# An antibody Fv against a bacterial YgiT-type zinc finger protein

The starting design was an antibody Fv set against the C-terminal part of a bacterial YgiT-type zinc finger domain-containing protein, where a helical stretch gives way to a loop. All structures and binding effects here were computed, and none was measured experimentally.

Target sequence: MKYGTCECGGKITEKRIRYVRRFRGELFEFENVPVGVCTECGERVFKGIVLEKLEKLIEKREYFKKEIIVPVVAYA

Starting design: VH: EVQLQQSGPELVQPGASVKISCKTSGYTFTDYWMHWVKQSHGKSLEWIGGINTRTDKTSYKQSFKDKATLTVDKSSSTAYMELNSLTSEDSAVYYCATSLLMYWGQGTLVTVSA VL: DILLTQSPAILSVSPGERVSFSCRASQSIDDFLHWFQQRINGSPRLLIEYASQLLSGIPSRFSGSGSGTDFTLTINSVESEDIADYYCQQHDKLPPTFGSGTKLEIK

Computed backbone of the complex, before any changes:
Amino acid sequence: MKYGTCECGGKITEKRIRYVRRFRGELFEFENVPVGVCTECGERVFKGIVLEKLEKLIEKREYFKKEIIVPVVAYA
Amino acid sequence: EVQLQQSGPELVQPGASVKISCKTSGYTFTDYWMHWVKQSHGKSLEWIGGINTRTDKTSYKQSFKDKATLTVDKSSSTAYMELNSLTSEDSAVYYCATSLLMYWGQGTLVTVSA
Amino acid sequence: DILLTQSPAILSVSPGERVSFSCRASQSIDDFLHWFQQRINGSPRLLIEYASQLLSGIPSRFSGSGSGTDFTLTINSVESEDIADYYCQQHDKLPPTFGSGTKLEIK
């Protein structure tokens, strides 16, 4: 996947990450998400096509790999 | 080791119902959907539906909504599919399979005799 | 429903040959295409998910390619244990659907 040059001037390389994000109040963990990471400043860059796929992946619960219970714990 | 053990073969008369079981072990039953797939002799595989084993929410292929009923028993980690009003077109091997069709049962042969 | 058309219905090859299986979707399914093997008297076995990602434990002679509507499963050197039916399956749209399968025979 092509990434431009970072705003800091550094080179961006692709990494595969576990990405946790909330959609419409529900928490999702995505596996193997491609992201650009700047080698100089650590800035993360998500391509538009990747973000579009994430939204598509949550549309059909029948296709989820796994569903687990995540406890919510109040600090105070 | 993940295992899905289905109930044995069924020979039934037209108009009857059958309930196929799929007993699971080796993983956390309520973390995964259970899906059911039909394979007619000499024909391709056809998704029947799936059930969220934690919430009991079901999703069916439209053609099976009046034919199949999916249920689970969480205490025994067992999924069930009931097929009603059987005809010769329902004669097939029926499989249970986990989320993303990763792990499959051994199949249950249902034969509807004339 | 998304139709998956597999061709040919039967592939007959000699051991060690390279073989390719075709699966064509009636509309774009991006990379949401998976390949299954079913040996005689066996259950389907997932080989490749998302068009090209080989599952752990599957021999490296298996590979997958394609995106959109045209997909290919390849065995680069067929072995006798590869005698089976091969199915493609999509999970882009509900309901998930399977192709009609391709039977691999070895001379």

Binder residues are marked HC (heavy chain) or LC (light chain), and unmarked residues are the target's. Numbering runs sequentially along each chain, without an antibody scheme.

The HC followed the target from Arg61 to Ile69, hydrogen bonding to its backbone and to Glu62 and Glu67. LC CDR1 faced the helical residues Lys53, Lys56 and Leu57, while LC CDR3 joined HC Leu100 around Tyr63. Each candidate was made from, and compared with, the best design so far, called the parent sequence.

## Around the target's Glu62 and Glu67

The first candidate had aspartate in place of HC Asn52 and alanine in place of HC Ser59, which had hydrogen bonded to Glu67 and Glu62, respectively. Its predicted binding strength shrank sharply. No reliable pose emerged, perhaps because one mutation put a negative charge beside a glutamate and the other removed a hydroxyl partner.

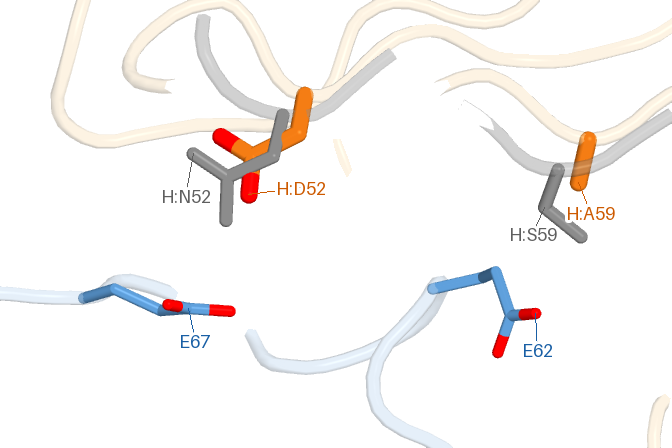
Aspartate at HC 52 and alanine at HC 59 with Glu62 and Glu67; close-ups show old side chains in gray, new ones in orange and target residues in blue. In every panel, a dashed line is a polar contact in that particular model; some don't hold up in repeat predictions, and the text doesn't count them.

Tryptophan in place of HC Asp31, which lay against Lys66, came with aspartate in place of LC Leu94, which touched Lys60, Glu62 and Tyr63. Predicted association was disfavored relative to the parent sequence. The tryptophan kept the backbone bond to Glu67 and also reached Ile68, and the aspartate paired with Lys60 but sat near Glu62. That repulsion, the missing leucine packing and lost hydrogen bonds from HC Arg54 and HC Ser59 may have outweighed the gains.

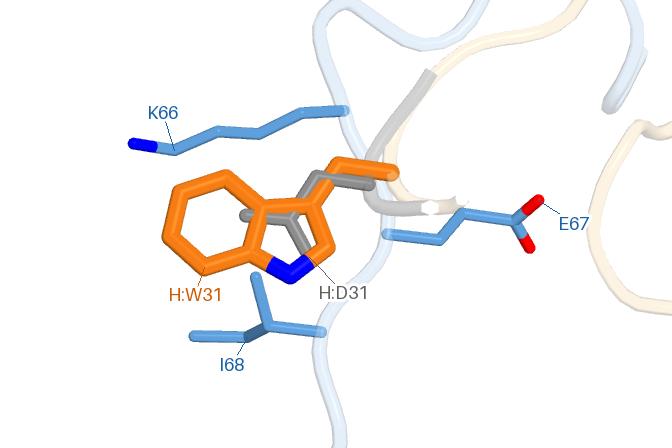
Tryptophan at HC 31 with Lys66, Glu67 and Ile68.

Lysine was tried in place of HC Arg54, which bonded to the Glu67 backbone and rested on Ile69. The expected effect on affinity was severely detrimental. The complex could not be placed with confidence, suggesting that charge alone could not replace arginine's flat, hydrogen-bonding guanidinium.

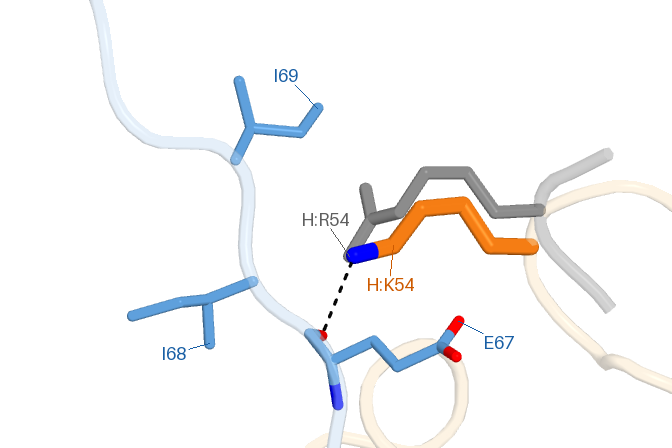
Lysine at HC 54 with Glu67, Ile68 and Ile69.

## LC CDR3 and the CDR1 loops

Another candidate put tyrosine in place of LC Asp92, a salt-bridge partner of Lys56, and asparagine in place of LC Pro96, which touched Tyr63. The effect on modelled binding was a large reduction. With no dependable pose, the cause was unclear, though a polar amide may have been a poor neighbor for the Tyr63 ring.

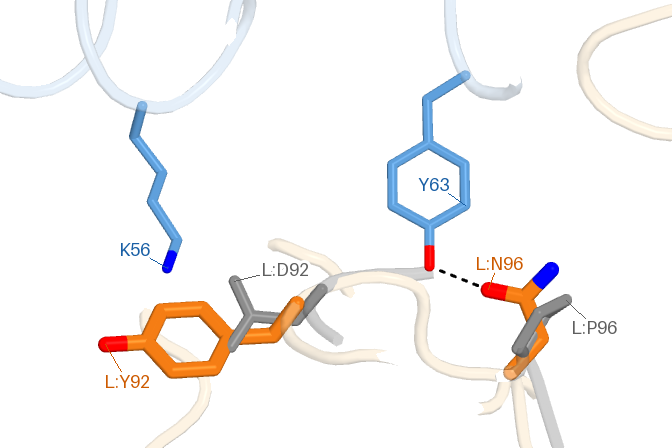
Tyrosine at LC 92 and asparagine at LC 96 with Lys56 and Tyr63.

Alanine in place of HC Asp31 trimmed the residue that met Lys66 and made a backbone bond to Glu67. Predicted affinity sank far below that of the parent sequence, and the pose became uncertain. Since the tryptophan-bearing candidate had kept its pose, the position may need enough side chain to meet Lys66, charged or not.

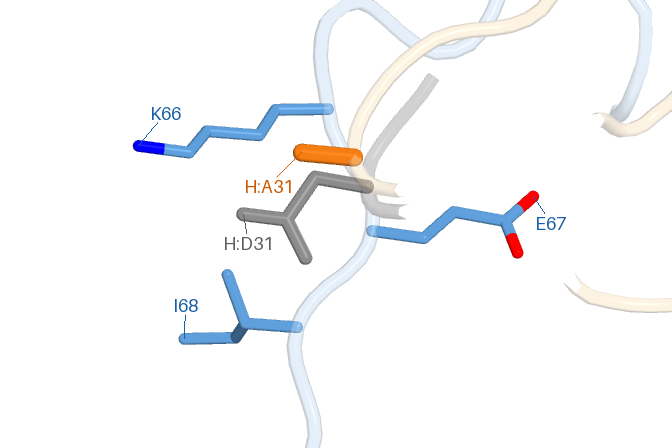
Alanine at HC 31 with Lys66, Glu67 and Ile68.

Methionine in place of LC His91 and tryptophan in place of LC Leu94 changed two neighbors of Tyr63. Applied to the parent sequence, they strongly disfavored predicted binding. No convincing complex formed; the two bulky side chains might have crowded the tyrosine, but neither was tested alone.

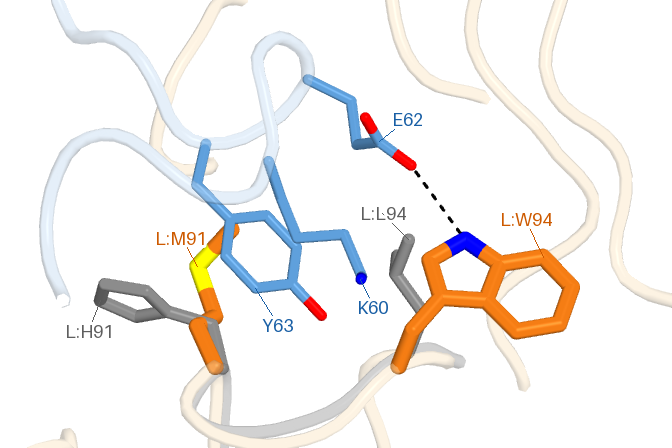
Methionine at LC 91 and tryptophan at LC 94 with Lys60, Glu62 and Tyr63.

Tryptophan in place of HC Tyr32 enlarged the ring lying against Lys65 and Lys66. Computed binding strength fell steeply. The pose was unresolved, possibly because the indole fitted the two lysine chains less well than tyrosine did.

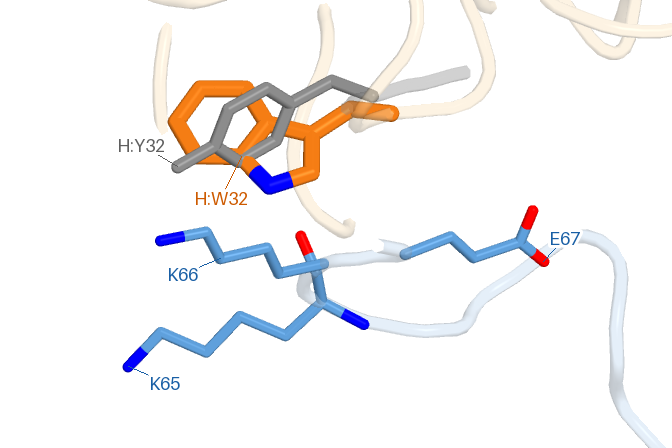
Tryptophan at HC 32 with Lys65, Lys66 and Glu67.

Glutamine went in place of both HC Trp33, which contacted Arg61, Glu62 and Glu67, and LC Phe32, which covered Lys53, Lys56 and Leu57. For this binder, predicted association was heavily disfavored. It found no settled position, plausibly because both chains had lost a broad aromatic surface.

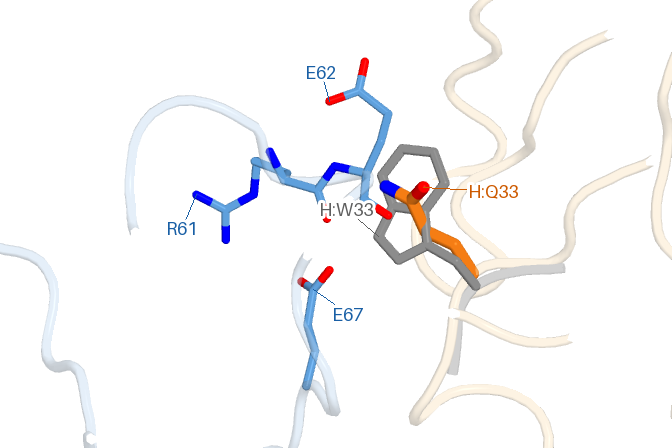
Glutamine at HC 33, overlaid on the parent's pose, with Arg61, Glu62 and Glu67.

Aspartate in place of HC Thr30 altered a residue that only grazed Glu67. The predicted effect on affinity was detrimental. The aspartate made no lasting target contact, so the contacts offered little explanation.

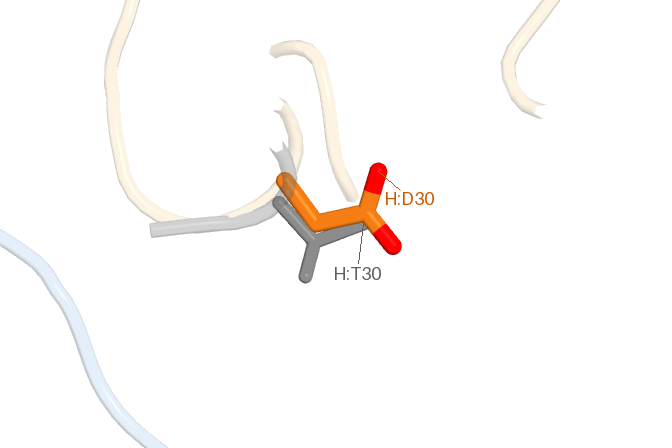
Aspartate at HC 30, with no target residue close enough to draw.

## Along the target's Lys65 and Lys56

Arginine was put in place of HC Ser99, which touched Lys65 and bonded to its backbone. Against the parent sequence, the result was a major reduction in computed binding. No trustworthy pose remained, and a long cation was probably hard to accommodate beside the lysine.

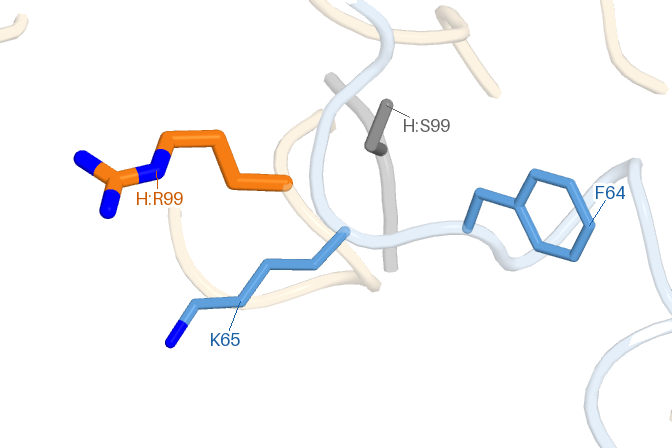
Arginine at HC 99 with Phe64 and Lys65.

Leucine in place of LC Phe32, the ring on the target helix, was combined with arginine in place of LC Asp92, the partner of Lys56. Expected affinity dropped far below the parent's. The binding mode was left undefined; lost ring packing and a positive charge facing Lys56 could each have contributed.

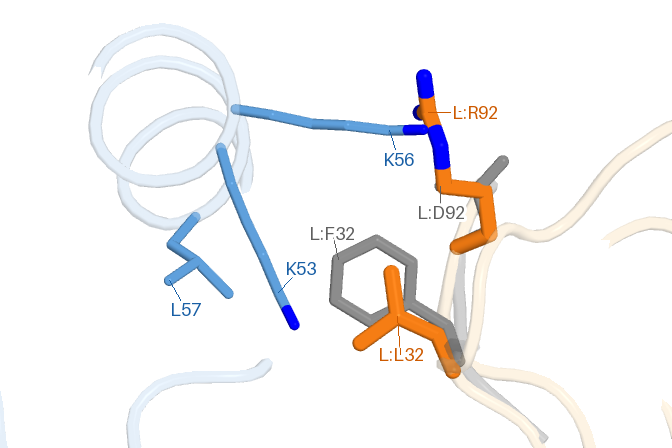
Leucine at LC 32 and arginine at LC 92, overlaid on the parent's pose, with Lys53, Lys56 and Leu57.

Leucine in place of LC Asp92 exchanged the acid paired with Lys56 for a nonpolar group. Applied to the parent sequence, it favored predicted binding and was carried forward. The leucine packed against Lys56, LC Tyr50 gained contact with Lys53 and Leu57, and LC Lys93 no longer sat close to the like-charged Lys56. Covering the lysine's hydrocarbon stem apparently served better than a second salt bridge, as LC Asp30 already supplied one.

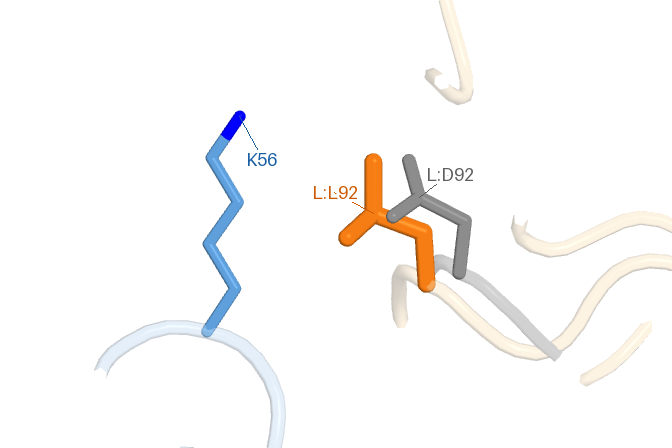
Leucine at LC 92 with Lys56.

## Around the target's Tyr63 and the flanking lysines

On this parent, proline went in place of LC Leu94, which spanned Lys60, Glu62 and Tyr63. Predicted binding strength shrank greatly. Proline reached only Lys60, the backbone bond from LC Lys93 to Tyr63 disappeared, and HC Ser59 stopped packing against Glu62. The short, rigid ring probably both left a gap and reshaped the loop.

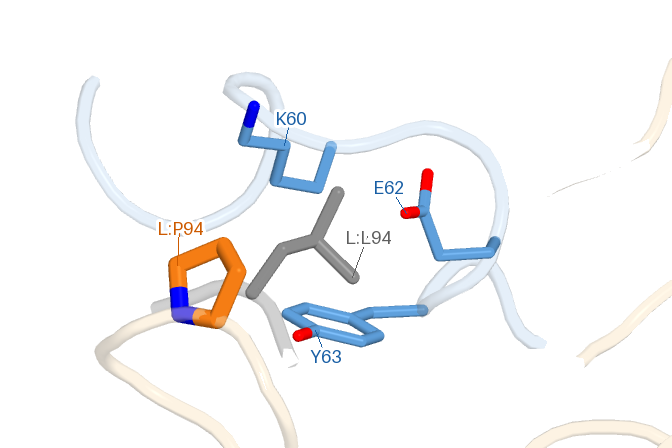
Proline at LC 94 with Lys60, Glu62 and Tyr63.

Tryptophan was tried in place of LC Phe32, which now touched Lys53 and Leu57. Modelled association was strongly disfavored relative to the parent sequence. The indole kept both contacts and added Lys56, so the contacts did not account for the loss.

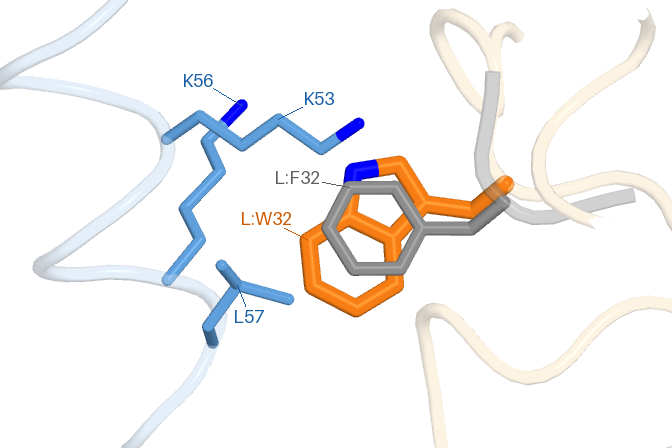
Tryptophan at LC 32 with Lys53, Lys56 and Leu57.

Aspartate in place of HC Ser99, beside Lys65, accompanied leucine in place of LC Phe32, on the helix. The expected effect on affinity was highly detrimental. No firm pose was found, and although the mutations could not be separated, every candidate lacking that phenylalanine had fared badly.

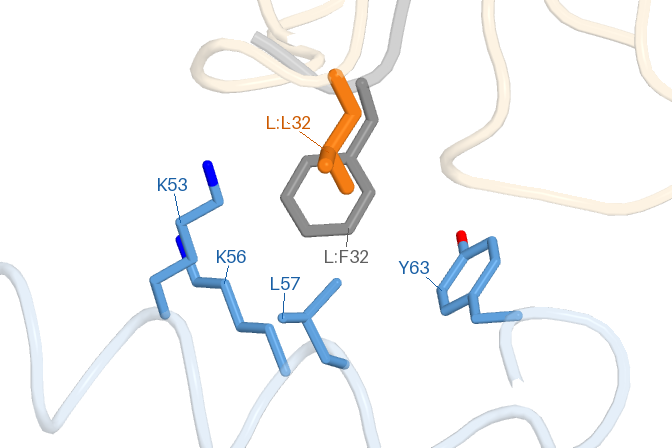
Leucine at LC 32 with Lys53, Lys56, Leu57 and Tyr63.

Asparagine in place of HC Tyr32 removed the ring against Lys65 and Lys66. The predicted effect on binding was a steep reduction, with no credible pose. Taken with the tryptophan result, this suggested a site suited to tyrosine's particular size and shape.

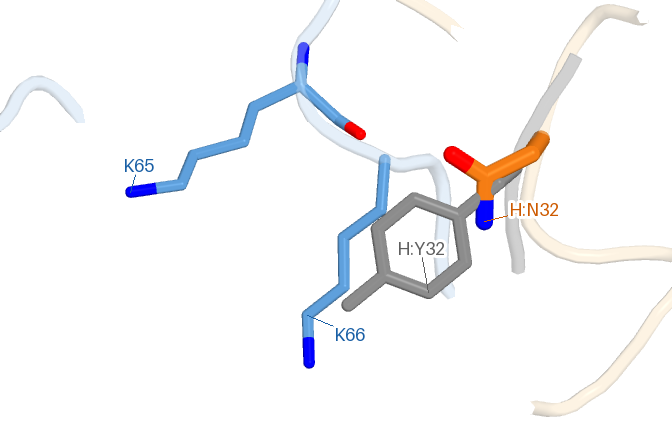
Asparagine at HC 32 with Lys65 and Lys66.

Valine in place of LC His91 and methionine in place of LC Pro96 changed two residues lining Tyr63. Predicted affinity rose above the parent's, and both mutations were kept. Each still touched Tyr63, the methionine also reached Glu62, and LC Gln90 gained a backbone hydrogen bond to Tyr63. A better nonpolar fit may have offset the loss of bonds from HC Trp33 and HC Ser99 to the target backbone and of the LC Tyr50 contact with Lys53. Neither mutation could be credited alone.

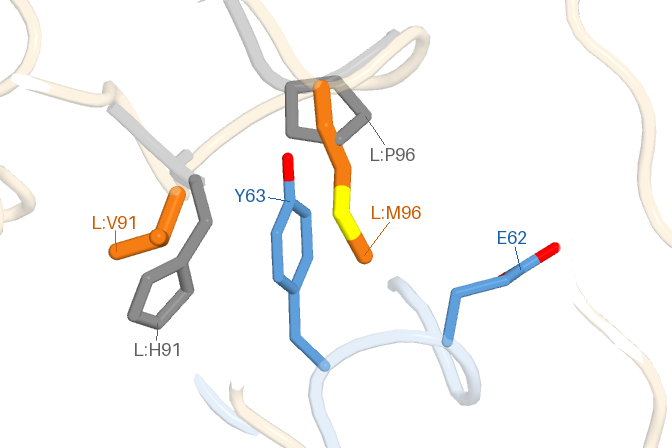
Valine at LC 91 and methionine at LC 96 with Glu62 and Tyr63.

## The resulting design and the target's preferences

The best design carried LC Val91, LC Leu92 and LC Met96, with the HC unchanged. It was predicted to bind far better than the start, through a confidently modelled interface.

Final design: VH: EVQLQQSGPELVQPGASVKISCKTSGYTFTDYWMHWVKQSHGKSLEWIGGINTRTDKTSYKQSFKDKATLTVDKSSSTAYMELNSLTSEDSAVYYCATSLLMYWGQGTLVTVSA VL: DILLTQSPAILSVSPGERVSFSCRASQSIDDFLHWFQQRINGSPRLLIEYASQLLSGIPSRFSGSGSGTDFTLTINSVESEDIADYYCQQVLKLPMTFGSGTKLEIK

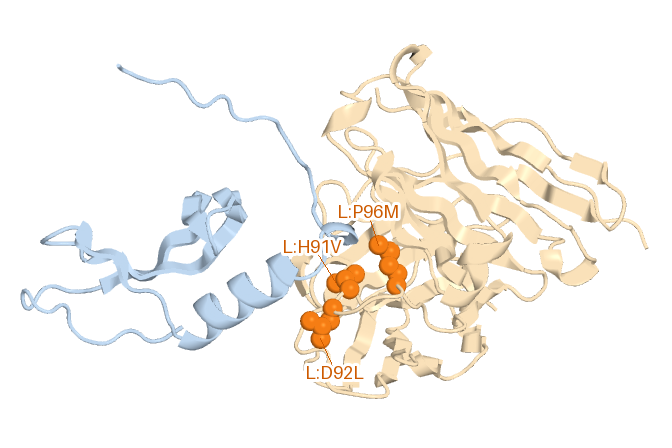
The final complex, with the target in pale blue, the binder in pale orange and side chains that differ from the start as orange spheres.

The predictions favored nonpolar side chains around Tyr63: the valine and methionine pair at LC 91 and LC 96, alongside LC Leu94 and HC Leu100. On the helix they favored LC Phe32 and a leucine at LC 92 against Lys56, with LC Asp30 and LC Asp31 supplying the salt bridges.

Along the target's loop, they favored keeping HC Asp31, HC Tyr32 and HC Arg54, each of which fared worse when changed alone. The best design also retained the small HC Ser99 beside Lys65, and HC Trp33, HC His35, HC Asn52 and HC Ser59 as hydrogen-bond partners for Glu62 and Glu67, though these were tested less directly or not at all.

The changes to avoid, by these predictions, were resizing the ring at position 32 of either chain, proline at LC 94 and aspartate at HC 30. Candidates that set a charge beside a like charge on the target also lost ground, and an added contact did not by itself mean better predicted binding.